Antibody substitutions against a Paenibacillus lipoyl-binding domain

The target is a lipoyl-binding domain-containing protein from Paenibacillus.

Target sequence: MFIKYEVISPFRGMVESVLSQESSYVYEGESLFVIRTAERLVHISAEYNGVVTGLHVQPGDEIMPGMILAHMGESMHTILMGSD

Starting antibody Fv, numbered sequentially along each chain: VH: QVQLVQSGAEVQKPGASVKVSCKASGYTFTSYVINWVRQATGQGLEWMGWMYPKYGYAGYAQKFQGRVTLTRNTSISTAYMELTSLRSEDTAVYYCATYDPSNPDSPYTLVYWGQGTLVTVSS VL: DIQLTQSPSSLSASVGDSVTITCRASQGINKYLAWYQQRPGKVPEVLIYAASNLLSGVPSRFSGSGSGTDFTLTISSLQPEDVATYYCQKSSFGPPTFGQGTRLEIK

Backbone model:
């Protein structure tokens, strides 16, 4: 399993929740983080099916634009199943 | 090979601005966050901010918020750091630096450094 | 923000000595701590990443340990070329802050 992309925050705020675990499989569109911004709660979601290979924030952490929140990898399970 | 090449030394007066460039080669410039770190003579390393070139998202250390602007030109793989309202305490070597995201155990370890740009602020 | 405090601020040791530099984080940072060497007039260079992993090409006399809030860098059998300032750095996903540095000299 190897890194395919980084999950980068576009927002300043605070991590309200981390909705996934390292080594867990996630689907495209699945929410990975809930972020409290100055205005509202926003979700940061997976752009592709795959495995979370690294989680780098926890609830209560302050975040800013450009911050890496997670690393995602291609799952061999996903490749073999031909997910669509 | 990853290489970060910075613009040359600058001498500025108090109240002026400076813009330092950092040209990247040997990797996909848009894929990695680039950091700016400065070091006054005889002092420690001070993180100033970072910028994600793909979308231009920038984050700044609180100390520099409002005086520093981090930008890029992706067509020439170049990052920029502009510092305004210069003071004598801004005299420092300014570095660009980046990490190796293919090493997930070290997501912000700054493996690749530019050669540094001396900015001298004097009247 | 998470602050890093290094100890000692400076030290003198003899060639062949074993020296230890510590770094304490104000909050837990798991294993996400890097050690840098900066020789006089040079750019900083990574020695250790993720608390204990030597970067390729770094001499084996350097070692790192720790997790959570307490970390150490050890230089066994000190060599003349080890004269430098050493920095710890939080390498977790937040501002990459540095310790204040530890200046090592050979006496």
């Amino acid at each position: 399993m190897f890194i395919k992309y980084e999950v980068i925050s576009p927002f300043r705020g605070m991590v309200e929740s981390v909705l996934s675990q390292e080594s867990s499989y996630v689907y495209e569109g699945e929410s990975l983080f809930v972020i409290r911004t100055a205005e509202r709660l926003v979700h940061i979601s997976a752009e592709y099916n795959g495995v979370v290979t690294g989680l780098h924030v926890q609830p209560g952490d302050e975040i800013m634009p450009g911050m890496i929140l997670a690393h995602m990898g291609e799952s061999m399970h996903t490749i073999l199943m031909g997910s669509d | 090979q990853v290489q970060l090449v910075q613009s040359g030394a600058e001498v500025q007066k108090p109240g002026a601005s400076v813009k330092v460039s950092c040209k990247a080669s040997g990797y996909t410039f848009t894929s990695y966050v680039i950091n700016w770190v400065r070091q006054a003579t005889g002092q420690g390393l001070e993180w100033m901010g970072w910028m994600y070139p793909k979308y231009g998202y920038a984050g700044y250390a609180q100390k520099f918020q409002g005086r520093v602007t981090l930008t890029r030109n992706t067509s020439i793989s170049t990052a920029y750091m502009e510092l305004t309202s210069l003071r004598s305490e801004d005299t420092a070597v300014y570095y660009c630096a980046t990490y190796d995201p293919s090493n997930p155990d070290s997501p912000y370890t700054l493996v690749y450094w530019g050669q540094g740009t001396l900015v001298t602020v004097s009247s | 923000d998470i602050q890093l405090t290094q100890s000692p601020s400076s030290l003198s040791a003899s060639v062949g000595d074993s020296v230890t530099i510590t770094c304490r984080a104000s909050q837990g940072i798991n294993k996400y701590l890097a050690w840098y060497q900066q020789r006089p007039g040079k750019v900083p260079e990574v020695l250790i990443y993720a608390a204990s992993n030597l970067l390729s090409g770094v001499p084996s006399r350097f070692s790192g340990s720790g997790s959570g809030t307490d970390f150490t860098l050890t230089i066994s059998s000190l060599q003349p070329e080890d004269v430098a300032t050493y920095y710890c750095q939080k390498s977790s996903f937040g501002p990459p802050t540095f310790g204040q540095g530890t200046r090592l000299e050979i006496k």

All structures and binding effects described here are model predictions, not experimental findings.

The first design changes heavy-chain Y to V at position 108, in CDR-H3. It is predicted to be a far weaker binder than the starting antibody, which remains the reference for comparison. Y108 rests against target I68 and hydrogen-bonds to its backbone, while the valine variant has no reliable pose. Valine probably lacks both the reach and the hydroxyl for that job.

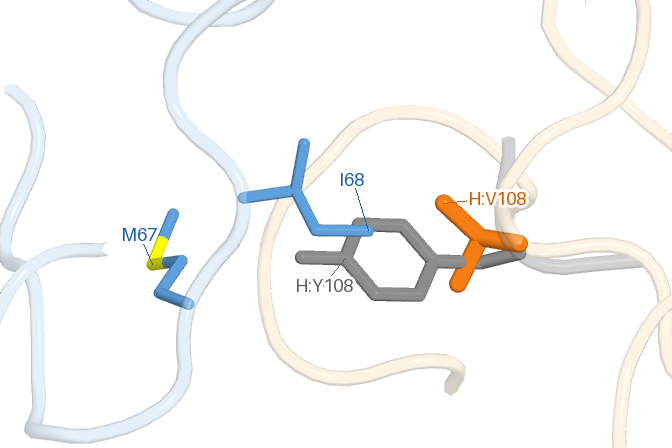
Heavy-chain Y108V beside target M67 and I68, with the old side chain gray, the new one orange and target residues blue. Dashes in these pictures mark polar contacts in a single prediction; only those that persist from model to model count as bonds in the text.

With heavy-chain P to Y at position 104, also in CDR-H3, the modelled complex seems more tightly bound. Proline only grazes target H56, whereas tyrosine lies against target K4 and H71. The larger ring appears to cover surface that proline leaves unused. This design becomes the reference.

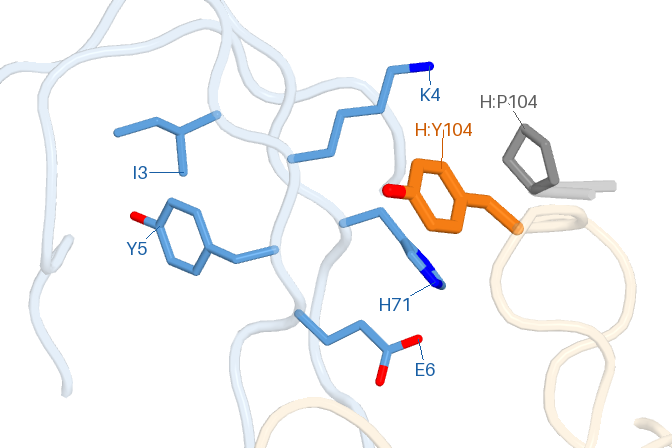
Heavy-chain P104Y near target K4, E6 and H71.

For heavy-chain Y to M at position 52, in CDR-H2, predicted binding drops sharply. Y52 sits against target I8, and with methionine the model finds no dependable arrangement. Both side chains can meet a hydrophobic partner, so the flat, rigid shape of the ring may be what matters.

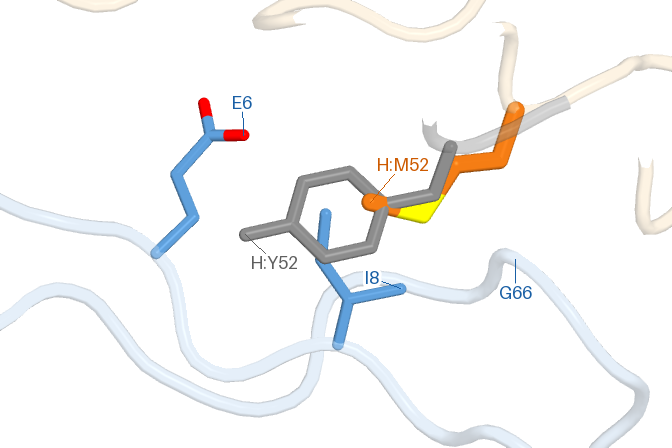
Heavy-chain Y52M near target E6, I8 and G66.

The design with heavy-chain Y to M at position 57, in CDR-H2, is predicted to bind more weakly than the reference. Tyrosine covers target S9, P10 and P65, while methionine keeps S9 and P10 but loses P65. Aromatic rings often stack well on prolines, which a flexible chain may do less well.

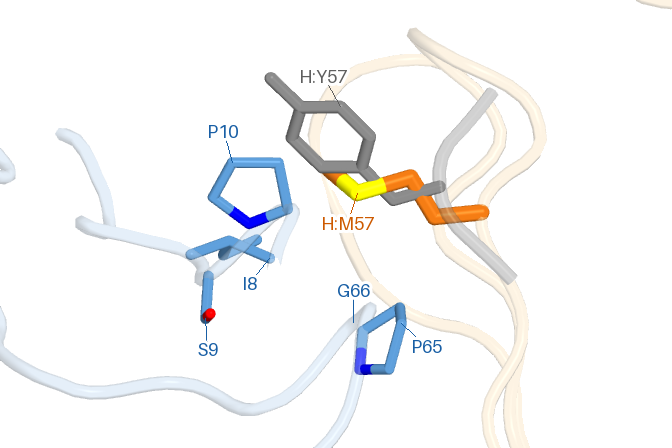
Heavy-chain Y57M near target S9, P10 and P65.

With heavy-chain Y to S at position 55 in CDR-H2 and light-chain F to Q at position 93 in CDR-L3, the modelled complex seems much looser. In the reference, heavy-chain Y55 hydrogen-bonds to target E47 and light-chain F93 leans on target H56. The variant cannot be placed with confidence. Losing either ring could be responsible, since neither substitution is tested alone.

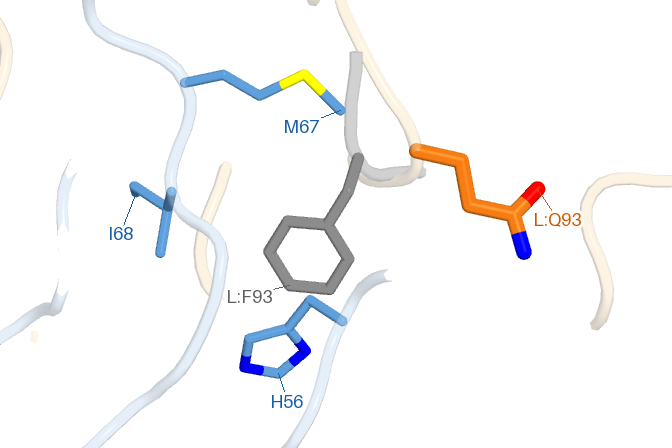
Light-chain F93Q near target H56, M67 and I68.

For heavy-chain P to L at position 107, in CDR-H3, predicted binding increases. Proline contacts target H71, and leucine extends this to target H56 and I68. Nearby, the heavy-chain P101 backbone gains a hydrogen bond to target H71, and heavy-chain Y104 settles against target G54 and H56. Heavy-chain Y57 loses target P65. The gain may reflect both leucine's reach and a better-seated loop. This design, carrying Y104 and L107, becomes the reference.

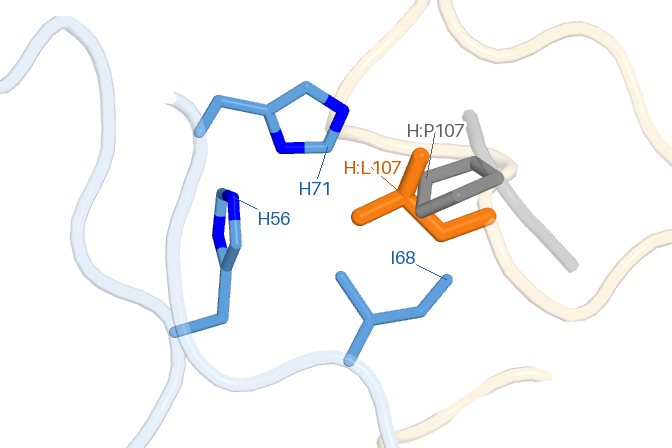
Heavy-chain P107L near target H56, I68 and H71.

The next design repeats heavy-chain Y to M at position 57 on this background, and is predicted to be a far weaker binder. Y57 now touches only target S9 and P10, yet replacing it leaves no trustworthy pose. The P65 contact therefore seems not to be the whole reason tyrosine is preferred. The contacts do not explain why the penalty is larger this time.

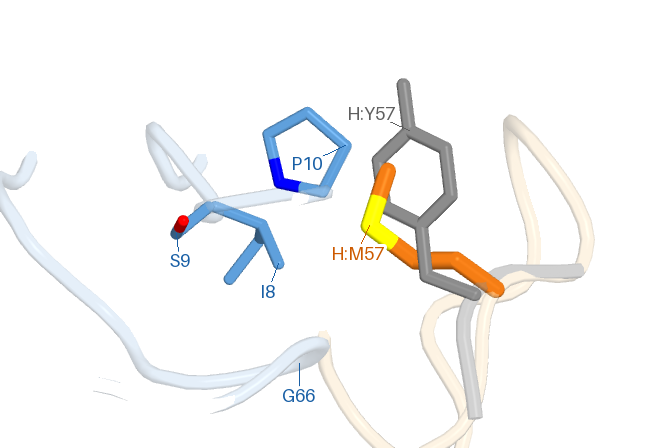
Heavy-chain Y57M near target I8, S9 and P10.

With light-chain G to T at position 94, in CDR-L3, the complex seems much more loosely bound in the model. Glycine just brushes target M67, and the threonine variant has no settled placement. So slight a contact explains little. Threonine may crowd the site or disfavor a backbone shape that glycine allows.

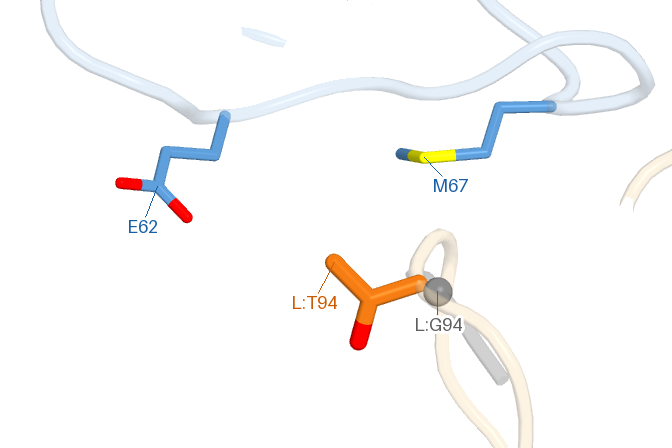
Light-chain G94T near target E62 and M67.

For heavy-chain Y to E at position 104, predicted binding is about unchanged. In the current reference, Y104 hydrogen-bonds to target T53 and lies against target T53, G54, H56 and H71. Glutamate keeps the hydrogen bond and the H71 contact but gives up the remaining packing. Heavy-chain P101 also loses its bond to target H71, and heavy-chain L107 loses target I68 and H71. The even result suggests that a polar link to T53 counts for more than broad coverage. The reference keeps tyrosine.

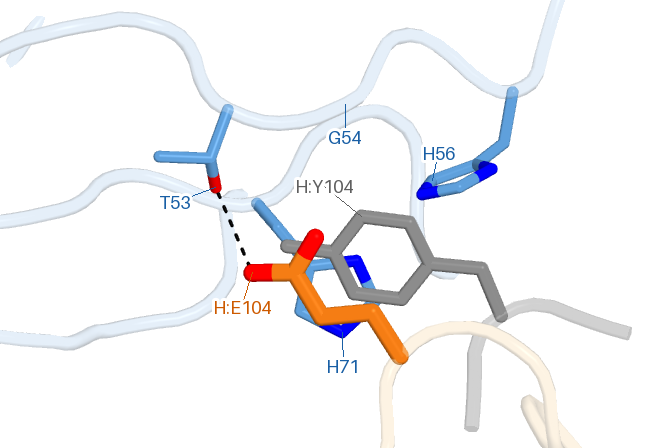
Heavy-chain Y104E near target T53, G54, H56 and H71.

The design with heavy-chain V to R at position 33 in CDR-H1 and heavy-chain A to K at position 58 in CDR-H2 is predicted to bind far more weakly than the reference. V33 lightly touches target I8 and G66, and A58 grazes target P65. The variant yields no reliable pose. Long, charged side chains may fit poorly beside this largely nonpolar surface, though the two effects cannot be separated.

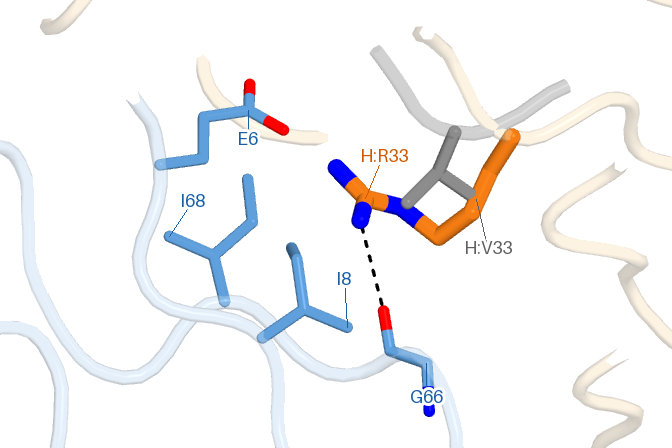
Heavy-chain V33R near target E6, I8, G66 and I68.

With heavy-chain Y to R at position 32 in CDR-H1 and heavy-chain A to T at position 58, the modelled complex seems more tightly bound. Y32 lies against target E6, which arginine only skims, and threonine grazes target P65 just as alanine does. Heavy-chain P101 gains contact with target E6, while heavy-chain Y104 loses target H56 and heavy-chain L107 loses target I68 and H71. These contacts do not account for the improvement. A positive charge near the acidic E6 could help, but no salt bridge appears and neither substitution is isolated. Both are carried into the new reference.

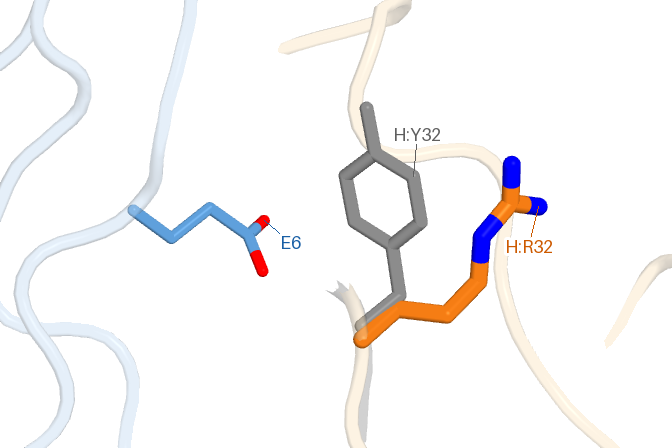
Heavy-chain Y32R beside target E6.

For heavy-chain L to S at position 107, predicted binding falls steeply. Leucine rests on target H56, whereas serine hydrogen-bonds to target H56 and H71 and touches target I68. Heavy-chain Y57 regains target P65 and light-chain F93 reaches target D61, but heavy-chain P101 loses target E6 and heavy-chain Y104 loses its bond to target T53. New hydrogen bonds need not be a net gain, because polar groups must shed water to form them. Leucine's bulk may also help position the loop.

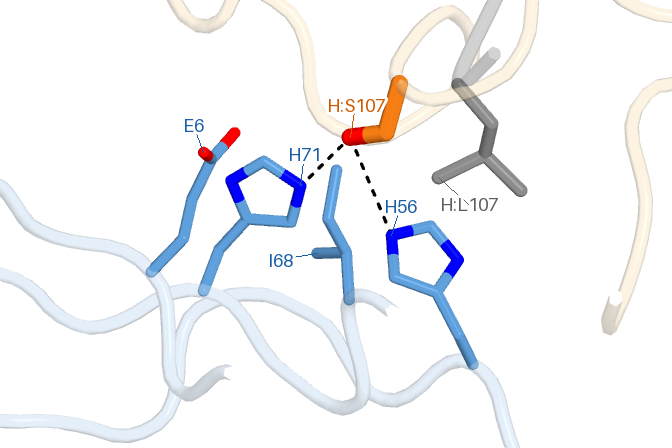
Heavy-chain L107S near target H56, I68 and H71.

The design with heavy-chain L to N at position 107 is predicted to be a weaker binder than the reference. Asparagine keeps the contact with target H56, adds a hydrogen bond to it and touches target H71. Elsewhere, heavy-chain Y57 gains target P65 and G66, and heavy-chain Y104 gains target K4. However, heavy-chain V33 leaves target I8, and heavy-chain K54 and Y55 lose their salt bridge and hydrogen bond to target E47. Taken with serine, this suggests that position 107 prefers nonpolar bulk, and asparagine's size may soften the loss.

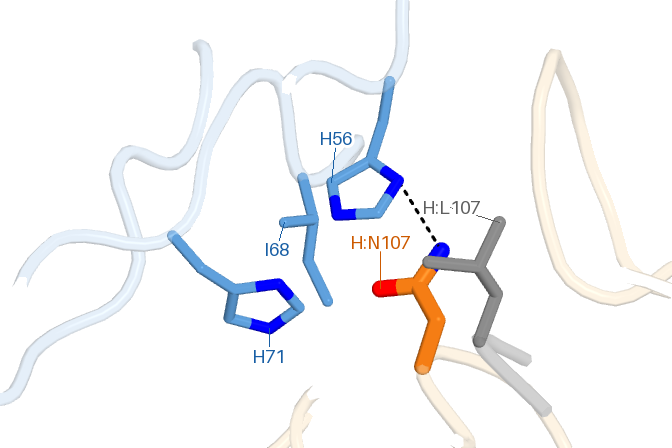
Heavy-chain L107N near target H56, I68 and H71.

With heavy-chain Y to D at position 57, the modelled complex seems far more loosely bound. The ring that covers target S9 and P10 gives way to a short, charged side chain, and no dependable pose remains. As with methionine, the likely cost is the loss of an aromatic face against proline.

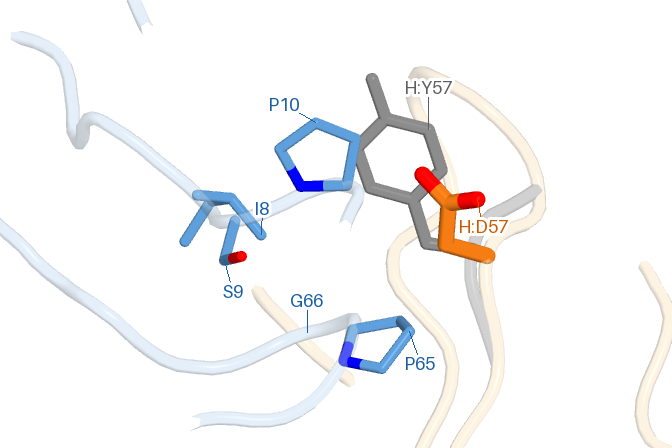
Heavy-chain Y57D near target S9, P10 and P65.

For heavy-chain W to V at position 50, in CDR-H2, the prediction is a large decrease in binding. Tryptophan spans target M64, G66 and M67 and hydrogen-bonds to the backbone of target P65. The valine variant cannot be positioned reliably. Valine is hydrophobic too, but is probably too small to cover this loop, and its side chain has no hydrogen-bond donor.

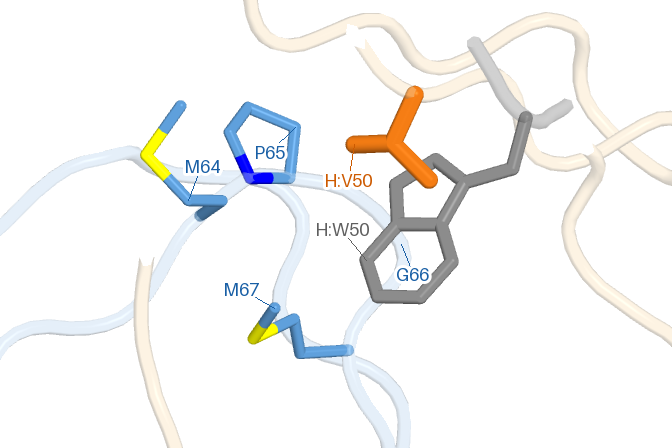
Heavy-chain W50V near target M64, P65, G66 and M67.

The design with heavy-chain Y to W at position 99, in CDR-H3, is predicted to be a much weaker binder than the reference. Y99 lies against target E6 and I68 and hydrogen-bonds to E6. With tryptophan, the model settles on no convincing pose. Being aromatic is apparently not enough, as the larger ring may crowd the site and cannot place a donor where the hydroxyl sits.

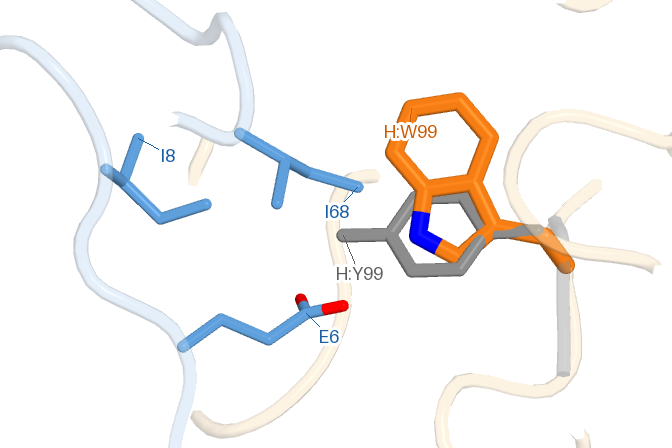
Heavy-chain Y99W near target E6, I8 and I68.

With heavy-chain Y to F at position 104, the complex seems more loosely bound in the model. Phenylalanine still touches target T53 and H71, but loses the hydrogen bond to T53 and the contact with target G54. Heavy-chain P101 also loses target E6. Glutamate keeps the T53 bond without a ring and holds level, while phenylalanine keeps the ring without the bond and declines. Together they point to the value of tyrosine's hydroxyl.

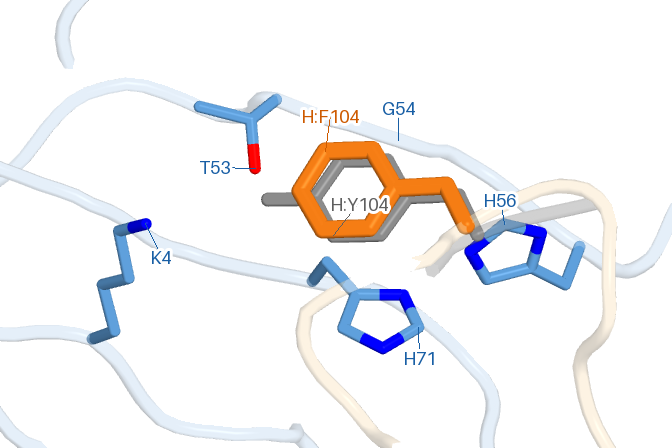
Heavy-chain Y104F near target T53, G54 and H71.

The best design overall carries four heavy-chain substitutions: Y to R at position 32, A to T at position 58, P to Y at position 104 and P to L at position 107. Its light chain is unchanged. It has a confidently modelled interface and is predicted to bind far better than the starting antibody.

Final sequence: VH: QVQLVQSGAEVQKPGASVKVSCKASGYTFTSRVINWVRQATGQGLEWMGWMYPKYGYTGYAQKFQGRVTLTRNTSISTAYMELTSLRSEDTAVYYCATYDPSNYDSLYTLVYWGQGTLVTVSS VL: DIQLTQSPSSLSASVGDSVTITCRASQGINKYLAWYQQRPGKVPEVLIYAASNLLSGVPSRFSGSGSGTDFTLTISSLQPEDVATYYCQKSSFGPPTFGQGTRLEIK

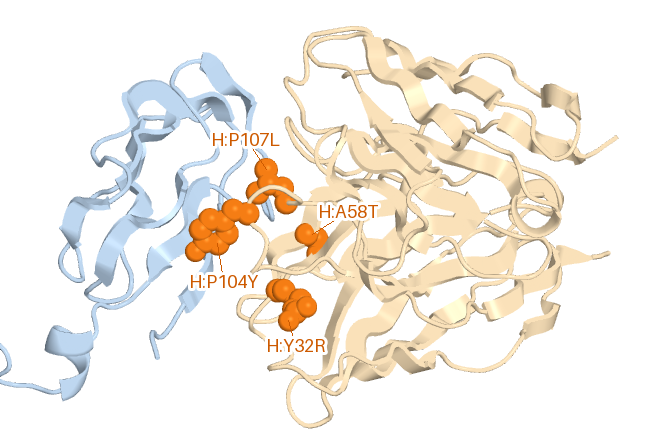
The whole final complex, with the target pale blue, the antibody pale orange and the side chains that differ from the start as orange spheres.

Against this target, the predictions favor an interface carried by heavy-chain aromatics. These are W50 across target M64 to M67, Y52 on target I8, Y57 on target S9 and P10, Y99 at target E6 and I68, and Y108 at target I68. W50, Y99 and Y108 each combine packing with a hydrogen bond. Heavy-chain K54 and Y55 supply polar partners for target E47.

The modelled gains come from a side chain at heavy-chain position 104 that reaches target H71, preferably also hydrogen-bonding to target T53, and from leucine at heavy-chain position 107 against target H56. Heavy-chain R32 and T58 are supported only as a pair. The predictions argue against replacing the core aromatics, even tyrosine 99 with tryptophan, against serine or asparagine at heavy-chain position 107, and against threonine in place of light-chain G94. They also disfavor heavy-chain R33 together with K58, and heavy-chain S55 together with light-chain Q93.